# A nanobody against a nuclear transport factor 2 family protein

A tryptophan on a β-strand stands out at this site, with phenylalanines nearby and charged residues around the rim. It belongs to the target, a nuclear transport factor 2 family protein from Balneolaceae. The structures here are models, and every effect on binding is predicted from them, not measured.

Target sequence: MHRLTYLFLFSILLIQPEFTKAQTQDVKDVQATIEQLFDGMRASDSSMVADAFTKDAIMKRVASNQTGEVIVNTGNLASFLNAIGSPKEEIWDERIGSYDINIDGNLATVWTPFEFYRGDTFSHCGVNSFQLVKKDGDWKIFFIVDTSRQTNCVES

Starting nanobody: DVQLVESGGGLVQPGGSLRLSCAASGRTSSDDTMGWFRQAPGKEREFVVAIFRKVVIYDAVSLEGRFTISRDNAKNTVYLQINSLRPEDTAVYYCASWEDPIAALFNDENEIDYWGQGTLVTVSS

Predicted starting complex, target first:
């Protein structure tokens, strides 16, 4: 009875450090993919941004229509990438308040409150909800949903 | 503030073409996104197309081949060339402007900062 209990506890202890280290590295890698998106936007580097996404990634926005009804709008990834790469006078600077990252195997979710600036001028704020997949050792965004408003930003 | 004035609407035969114009005046920026919406009789207003600088932005369901947007930044004017006009293209066409370029990527009408008064396009049968 005492030997079986001791072996059971010993096996649990041996697994925990390796599992925790692997999960900690995945959290860093997921955050790095999200940072690559925002750094690419600041740099007007559409290739850097594109590399953060899967080819078929879906973009959505939870918004309101003219009568105040809640709707879900679909964005166009190719148009987004082309706009990033366009020469412009004001840097697109999305400032992230926090990263709330959850991982289950090859799936990650990330919740990021944000404030978006055109250069140093406030534009809008909201939250990003990301879904990422790990393929061939790389984390890529395959789904993003955001919100947008000019007031009542999430405090950072 | 900003004013948007559309022109170029009218009565046209099926298969014809029209060029709509939207002139912006006031406190404008070349980094503002400008675009077009339309509202057919009895239907909700729908996004047609937008442009940021020289980059064309599309709705995922837009017909790219018949609708062409262009922009003259020196005149602060956008154009909508509509070719091969069909009866279902009959609508009031509205110019819109976003200070938030991300909003245009999602057809986010509630984030539009300025609307024009609209110009009527009628395609006869």
């Amino acid at each position: 009875m005492h030997r079986l209990t001791y072996l059971f506890l010993f096996s649990i202890l041996l697994i925990q450090p390796e599992f925790t280290k692997a999960q900690t590295q995945d959290v860093k890698d997921v955050q790095a993919t999200i940072e690559q998106l925002f750094d690419g936007m600041r740099a007007s580097d559409s290739s850097m941004v594109a590399d953060a996404f899967t080819k078929d990634a879906i973009m959505k926005r939870v918004a309101s229509n003219q009568t105040g009804e809640v709707i879900v709008n679909t964005g166009n990834l190719a148009s987004f990438l082309n706009a990033i790469g366009s020469p412009k006078e004001e840097i697109w600077d999305e400032r992230i308040g926090s990263y709330d990252i959850n991982i289950d195997g090859n799936l990650a979710t990330v919740w990021t409150p944000f404030e978006f600036y055109r250069g140093d001028t406030f534009s809008h704020c909201g939250v990003n909800s990301f879904q990422l997949v790990k393929k061939d050792g790389d984390w890529k965004i395959f789904f993003i949903v955001d919100t947008s408003r000019q007031t009542n930003c999430v405090e950072s | 503030d900003v004013q948007l004035v559309e022109s170029g609407g009218g009565l046209v035969q099926p298969g014809g073409s029209l060029r709509l114009s939207c002139a912006a005046s006031g406190r404008t920026s070349s980094d503002d996104t400008m675009g077009w919406f339309r509202q057919a009789p009895g239907k909700e207003r729908e996004f047609v197309v937008a442009i940021f600088r020289k980059v064309v932005i599309y709705d995922a369901v837009s017909l790219e081949g018949r609708f062409t947007i262009s922009r003259d930044n020196a005149k602060n004017t956008v154009y909508l060339q509509i070719n091969s006009l069909r009866p279902e293209d009959t609508a009031v066409y509205y110019c819109a402007s976003w200070e938030d370029p991300i909003a245009a990527l999602f057809n986010d009408e509630n984030e539009i900062d300025y609307w024009g008064q609209g110009t009527l396009v009628t395609v006869s049968s």

Numbering runs sequentially along each chain, without an antibody scheme. Substitutions are always in the binder, and each trial is compared with the template, the best design so far.

## Trial 1: E99Q + I102D

In CDR3, E99 forms a backbone hydrogen bond to target R118, and I102 nestles among target F80, W92, F116 and H124. The pair is predicted to be severely damaging. No reliable complex emerges. Burying a carboxylate among aromatic rings is the likely cost, though I102D is not tested alone.

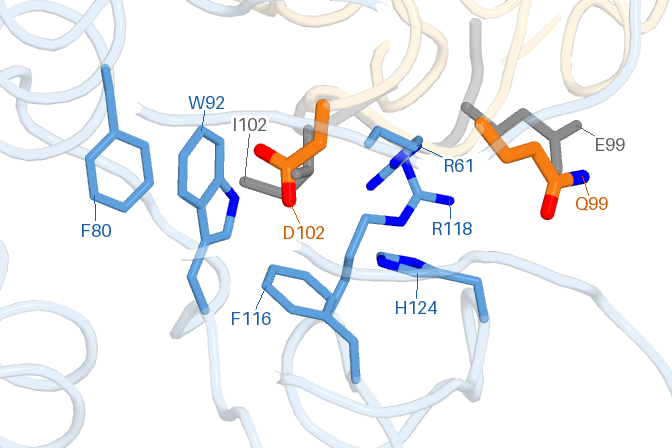
I102D and E99Q near target F80, W92, F116, R118 and H124, with old side chains gray, new ones orange and target residues blue. Each close-up shows one of several predicted models, with close polar atoms joined by dashes; the text follows the consensus of the predictions, so the two can differ.

## Trial 2: F52L + P101S

F52 in CDR2 lies against target A83, S86, K88 and W92, and P101 in CDR3 also meets W92. The variant is expected to be a much weaker binder. Its placement is uncertain. Both substitutions remove nonpolar surface beside the tryptophan, and losing proline may also loosen the loop.

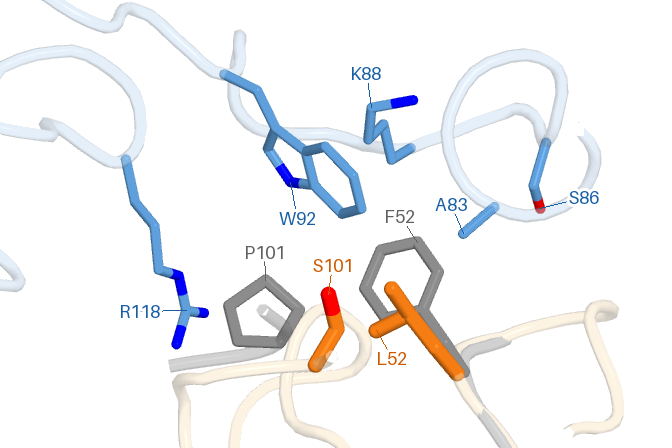
F52L and P101S near target A83, K88 and W92, with the variant laid onto the template's pose.

## Trial 3: S29G + D100Y + F106M

S29 in CDR1 hydrogen-bonds to target R118, and D100 to target H124. F106 in CDR3 covers target M59, K60, R61 and G75. Together, the substitutions are predicted to be highly damaging. With no dependable model of the complex, lost hydrogen bonds, tyrosine's bulk and the missing phenyl ring all remain possible causes.

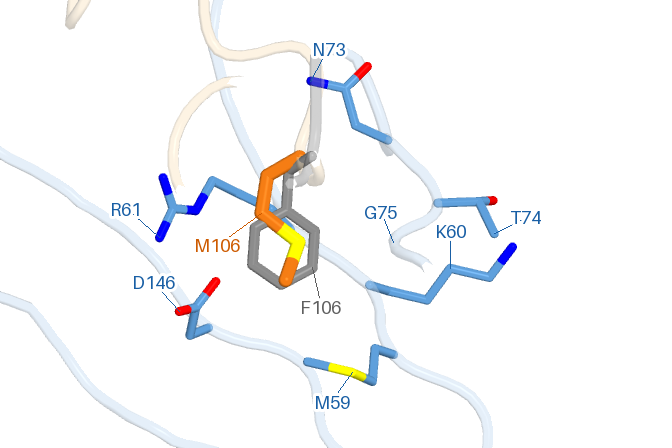
F106M beside target M59, K60, R61 and G75.

## Trial 4: D31T + L105H + F106L

D31 in CDR1 touches target K88 and E89 and hydrogen-bonds to the backbone of E89 and E90. L105 in CDR3 rests on target S79 and F80, while F106 covers the strand around target M59. A far weaker binder is expected. The variant finds no convincing position, perhaps because histidine is too polar for F80 and leucine covers less of the strand.

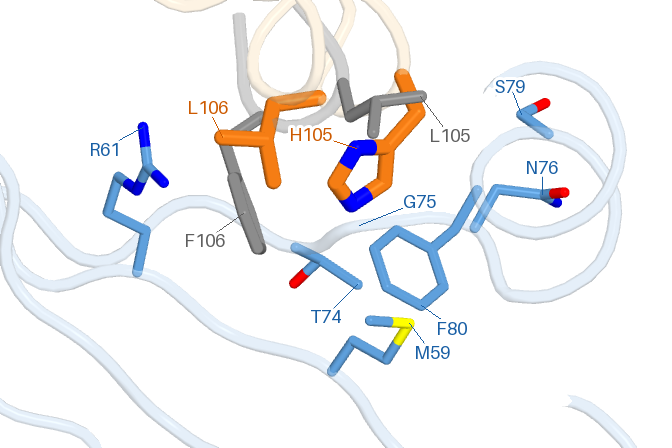
L105H and F106L near target M59, R61, S79 and F80.

## Trial 5: I112V

I112 in CDR3 has no lasting contact with the target. Trimming it is predicted to be advantageous, and the variant becomes the template. V112 also stays clear, but binder S29 and D31 gain contacts with target E90, and the salt bridge to target R61 passes from binder D108 to D100. The contacts offer no direct explanation, though the loop may settle differently.

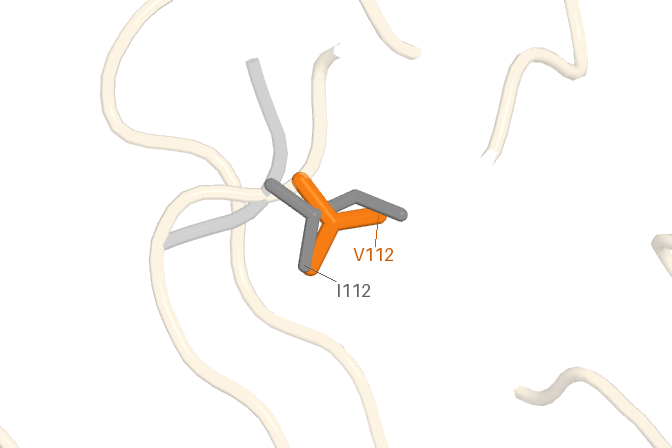
I112V, with no target residue close enough to draw.

## Trial 6: V55L + E99G + D100S

V55 in CDR2 touches target N82 and A83, and E99 bonds to target R118 through its backbone. D100 now pairs with target R61, hydrogen-bonds to S148 and leans on H124. This variant is expected to be a weaker binder. L55 and G99 preserve their contacts, while S100 bonds to H124 but loses R61 and S148. Those losses, or extra flexibility from glycine, may contribute.

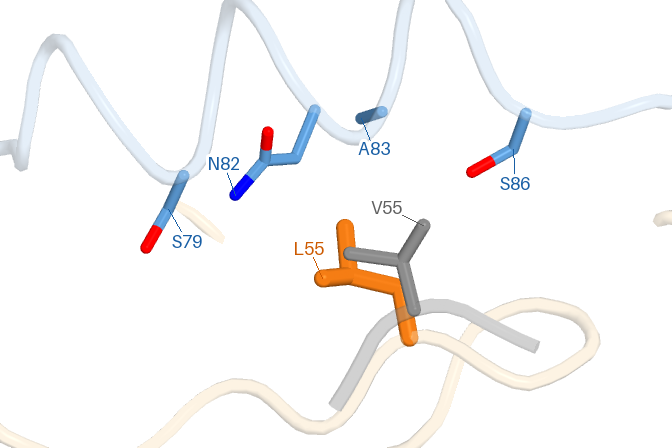
V55L beside target S79, N82, A83 and S86.

## Trial 7: D100L + L105V + D108E

D100 engages target R61, H124 and S148, L105 meets target S79 and F80, and D108 in CDR3 hydrogen-bonds to target N73. The combination is predicted to be strongly damaging. L100 only grazes its neighbours, and E108 touches N73 without the hydrogen bond. V105 retains its contacts and adds a backbone bond to target N76. The lost polar side-chain interactions are plausible causes.

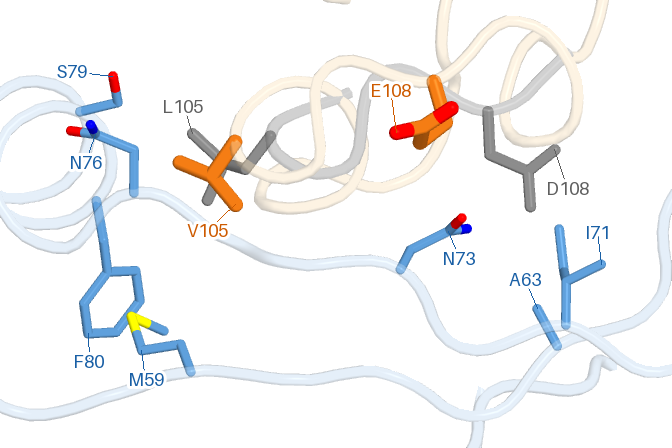
L105V and D108E near target N73, N76, S79 and F80.

## Trial 8: D31Q

D31 lies along target K88, E89 and E90, bonding to the backbone of both glutamates despite the like charge of E90. Its own backbone bonds to target R118. With glutamine here, the design is expected to be a much weaker binder. Q31 makes no persistent contact. Aspartate's short reach may suit this loop, although that need not explain the whole loss.

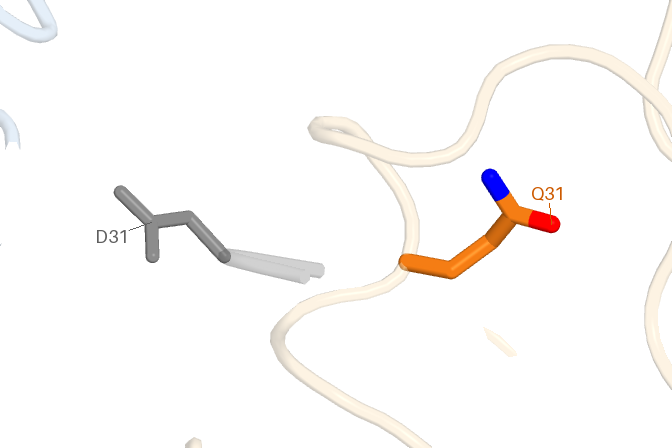
D31Q with the old binder laid onto the new pose and no target residue near enough to draw.

## Trial 9: P101G + F106I

P101 sits against target W92, F116 and R118, and F106 spans target M59 to R61 and N73 to G75. Replacing both is predicted to be very damaging. The complex cannot be modelled with confidence. Glycine probably frees the loop, and branched isoleucine may be a poor substitute for a flat ring.

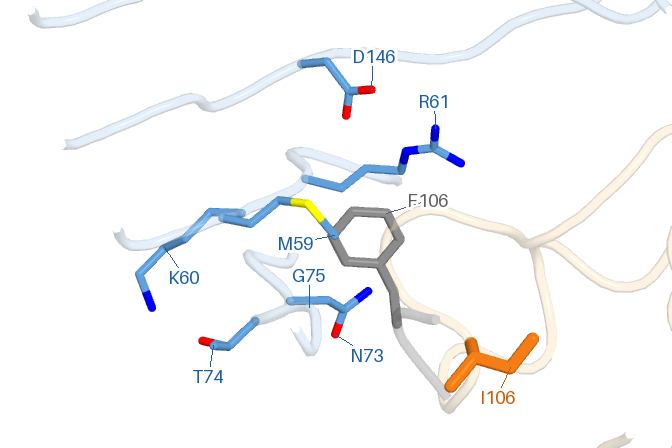
F106I near target M59, R61, N73 and G75, with the variant laid onto the template's pose.

## Trial 10: E99R + D100N + L105F

E99 makes its backbone bond to target R118, D100 engages target R61, H124 and S148, and L105 touches target S79 and F80. The variant is expected to be a stronger binder, and all three substitutions enter the template.

R99 keeps the backbone bond. N100 hydrogen-bonds to H124 and S148, so a salt bridge here appears dispensable. F105 extends to target A83 and W92 and makes a backbone bond to target N76. Fuller coverage of the aromatic patch is a likely benefit, but no substitution is isolated.

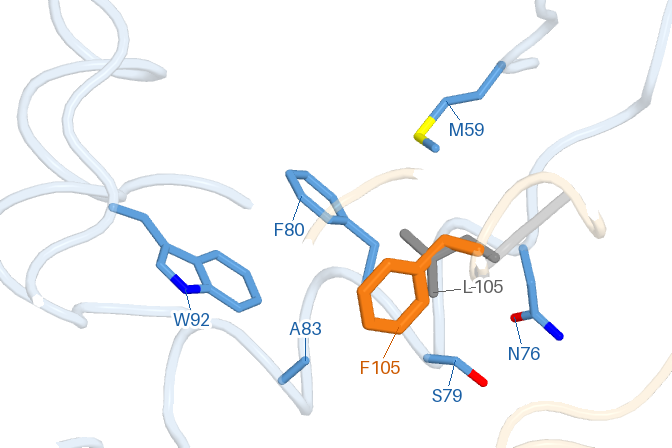
L105F among target N76, S79, F80, A83 and W92.

## Trial 11: D31Y + V56L

D31 grips the target loop from K88 to E90, and V56 in CDR2 forms a backbone bond to target S79. These substitutions are predicted to be damaging. L56 keeps its bond, but Y31 touches only K88, and binder S29 lets go of target R118. A looser hold by CDR1 may contribute.

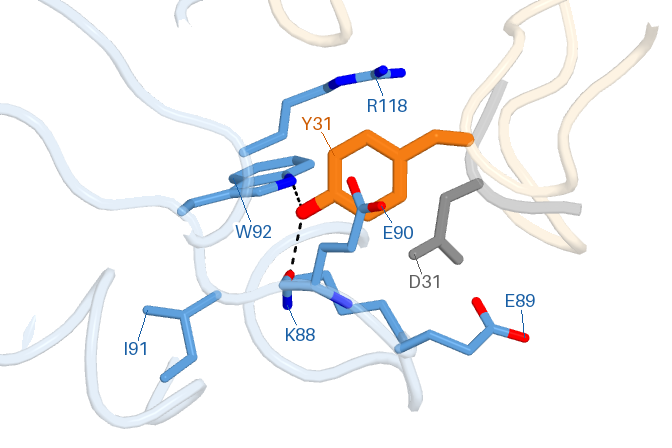
D31Y near target K88, E89, E90 and R118.

## Trial 12: V56P + N110G

V56 has its backbone bond to target S79, while N110 in CDR3 merely brushes target S64, N65 and Q66. The pair is predicted to be advantageous and joins the template. P56 retains the bond, G110 skims S64, and binder I57 now meets S79. Contacts change only modestly, so the gain may come from proline steadying CDR2 or glycine easing a turn.

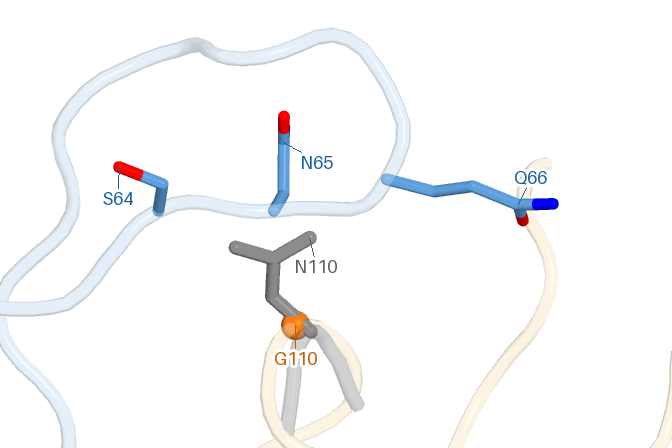
N110G beside target S64, N65 and Q66.

## Trial 13: S29G + F105Y

S29 hydrogen-bonds to target R118, and F105 contacts target S79, F80, A83 and W92. A weaker binder is expected from this pair. G29 loses its contact, and Y105 keeps the others but no longer reaches W92. The added hydroxyl may shift the ring, though either substitution could be responsible.

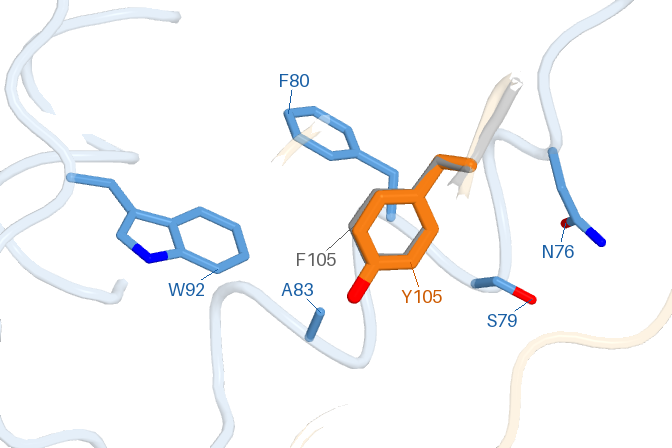
F105Y among target N76, S79, F80, A83 and W92.

## Trial 14: D31Y + F52W + F106Q

D31 holds the target loop at E89, and F52 touches target A83, K88 and W92. F106 covers target M59 to R61, G75 and D146. The set is predicted to be damaging.

Y31 disengages, and binder S29 and D32 both lose target R118. W52 adds target S86, while Q106 hydrogen-bonds to D146 and the backbone of K60 and G75. These additions apparently fail to offset the loss of CDR1 contacts or of the phenyl ring.

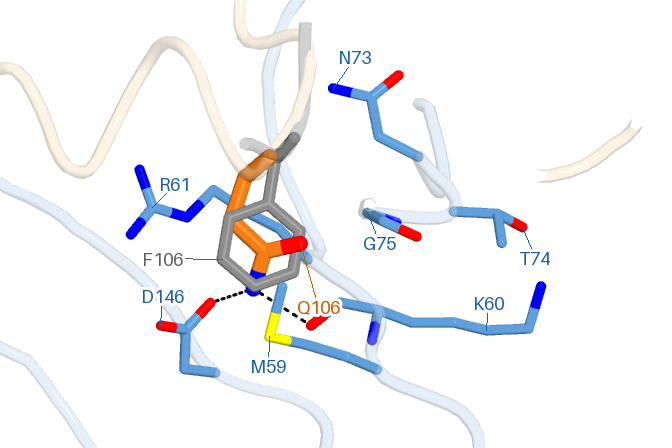
F106Q near target M59, K60, R61, G75 and D146.

## Trial 15: D31H

D31 still touches target K88 and E89 and bonds to the backbone of E89 and E90. Histidine is predicted to be tolerated, with essentially no change, and the template stays. H31 has no stable contact, but binder S30, R53 and Y58 gain hydrogen bonds to target R118, P87 and S79, respectively. These may compensate. Since glutamine also disengages, on an earlier template, lost contacts at this position do not alone explain the outcomes.

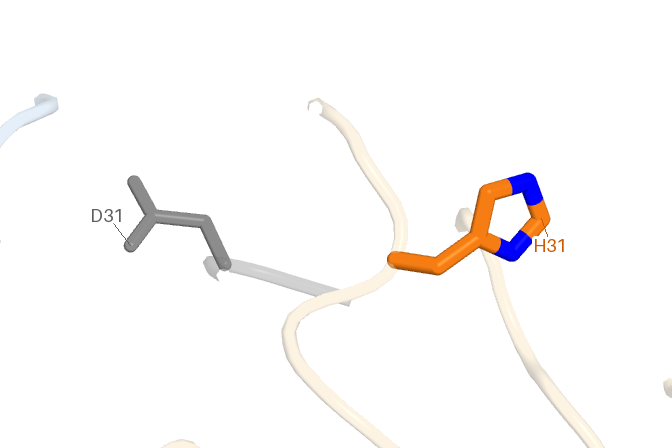
D31H with the old binder laid onto the new pose and no target residue within drawing range.

## What this target wants from a binder

The best design is the trial 12 variant, carrying V56P + E99R + D100N + L105F + N110G + I112V. It is expected to be a far stronger binder than the start, and its interface is modelled with confidence.

Final nanobody: DVQLVESGGGLVQPGGSLRLSCAASGRTSSDDTMGWFRQAPGKEREFVVAIFRKVPIYDAVSLEGRFTISRDNAKNTVYLQINSLRPEDTAVYYCASWRNPIAAFFNDEGEVDYWGQGTLVTVSS

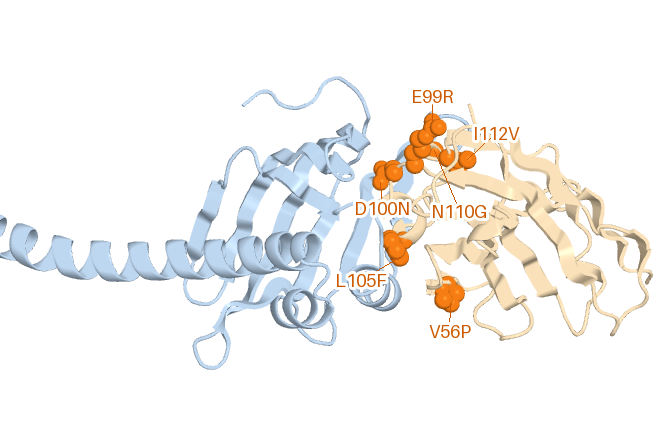
The final complex, with the target pale blue, the binder pale orange and side chains that differ from the start as orange spheres.

The predictions favor a nonpolar core of binder F52, P101, I102 and F105 around target W92, F80 and F116, with binder F106 across the strand from target M59 to R61. At the rim, they favor a compact polar side chain such as N100 for target H124 and S148, and binder S29 and D32 for target R118. Aspartate suits binder position 31, although histidine is tolerated. Away from the core, they favor V112 and the pairing of P56 with G110, possibly for loop shape.

The predictions argue against charged, polar or smaller replacements in the core, bulky residues at binder position 100, and glutamine or tyrosine at 31. Apart from D31Q, these cautions rest on combined substitutions, so individual effects remain uncertain.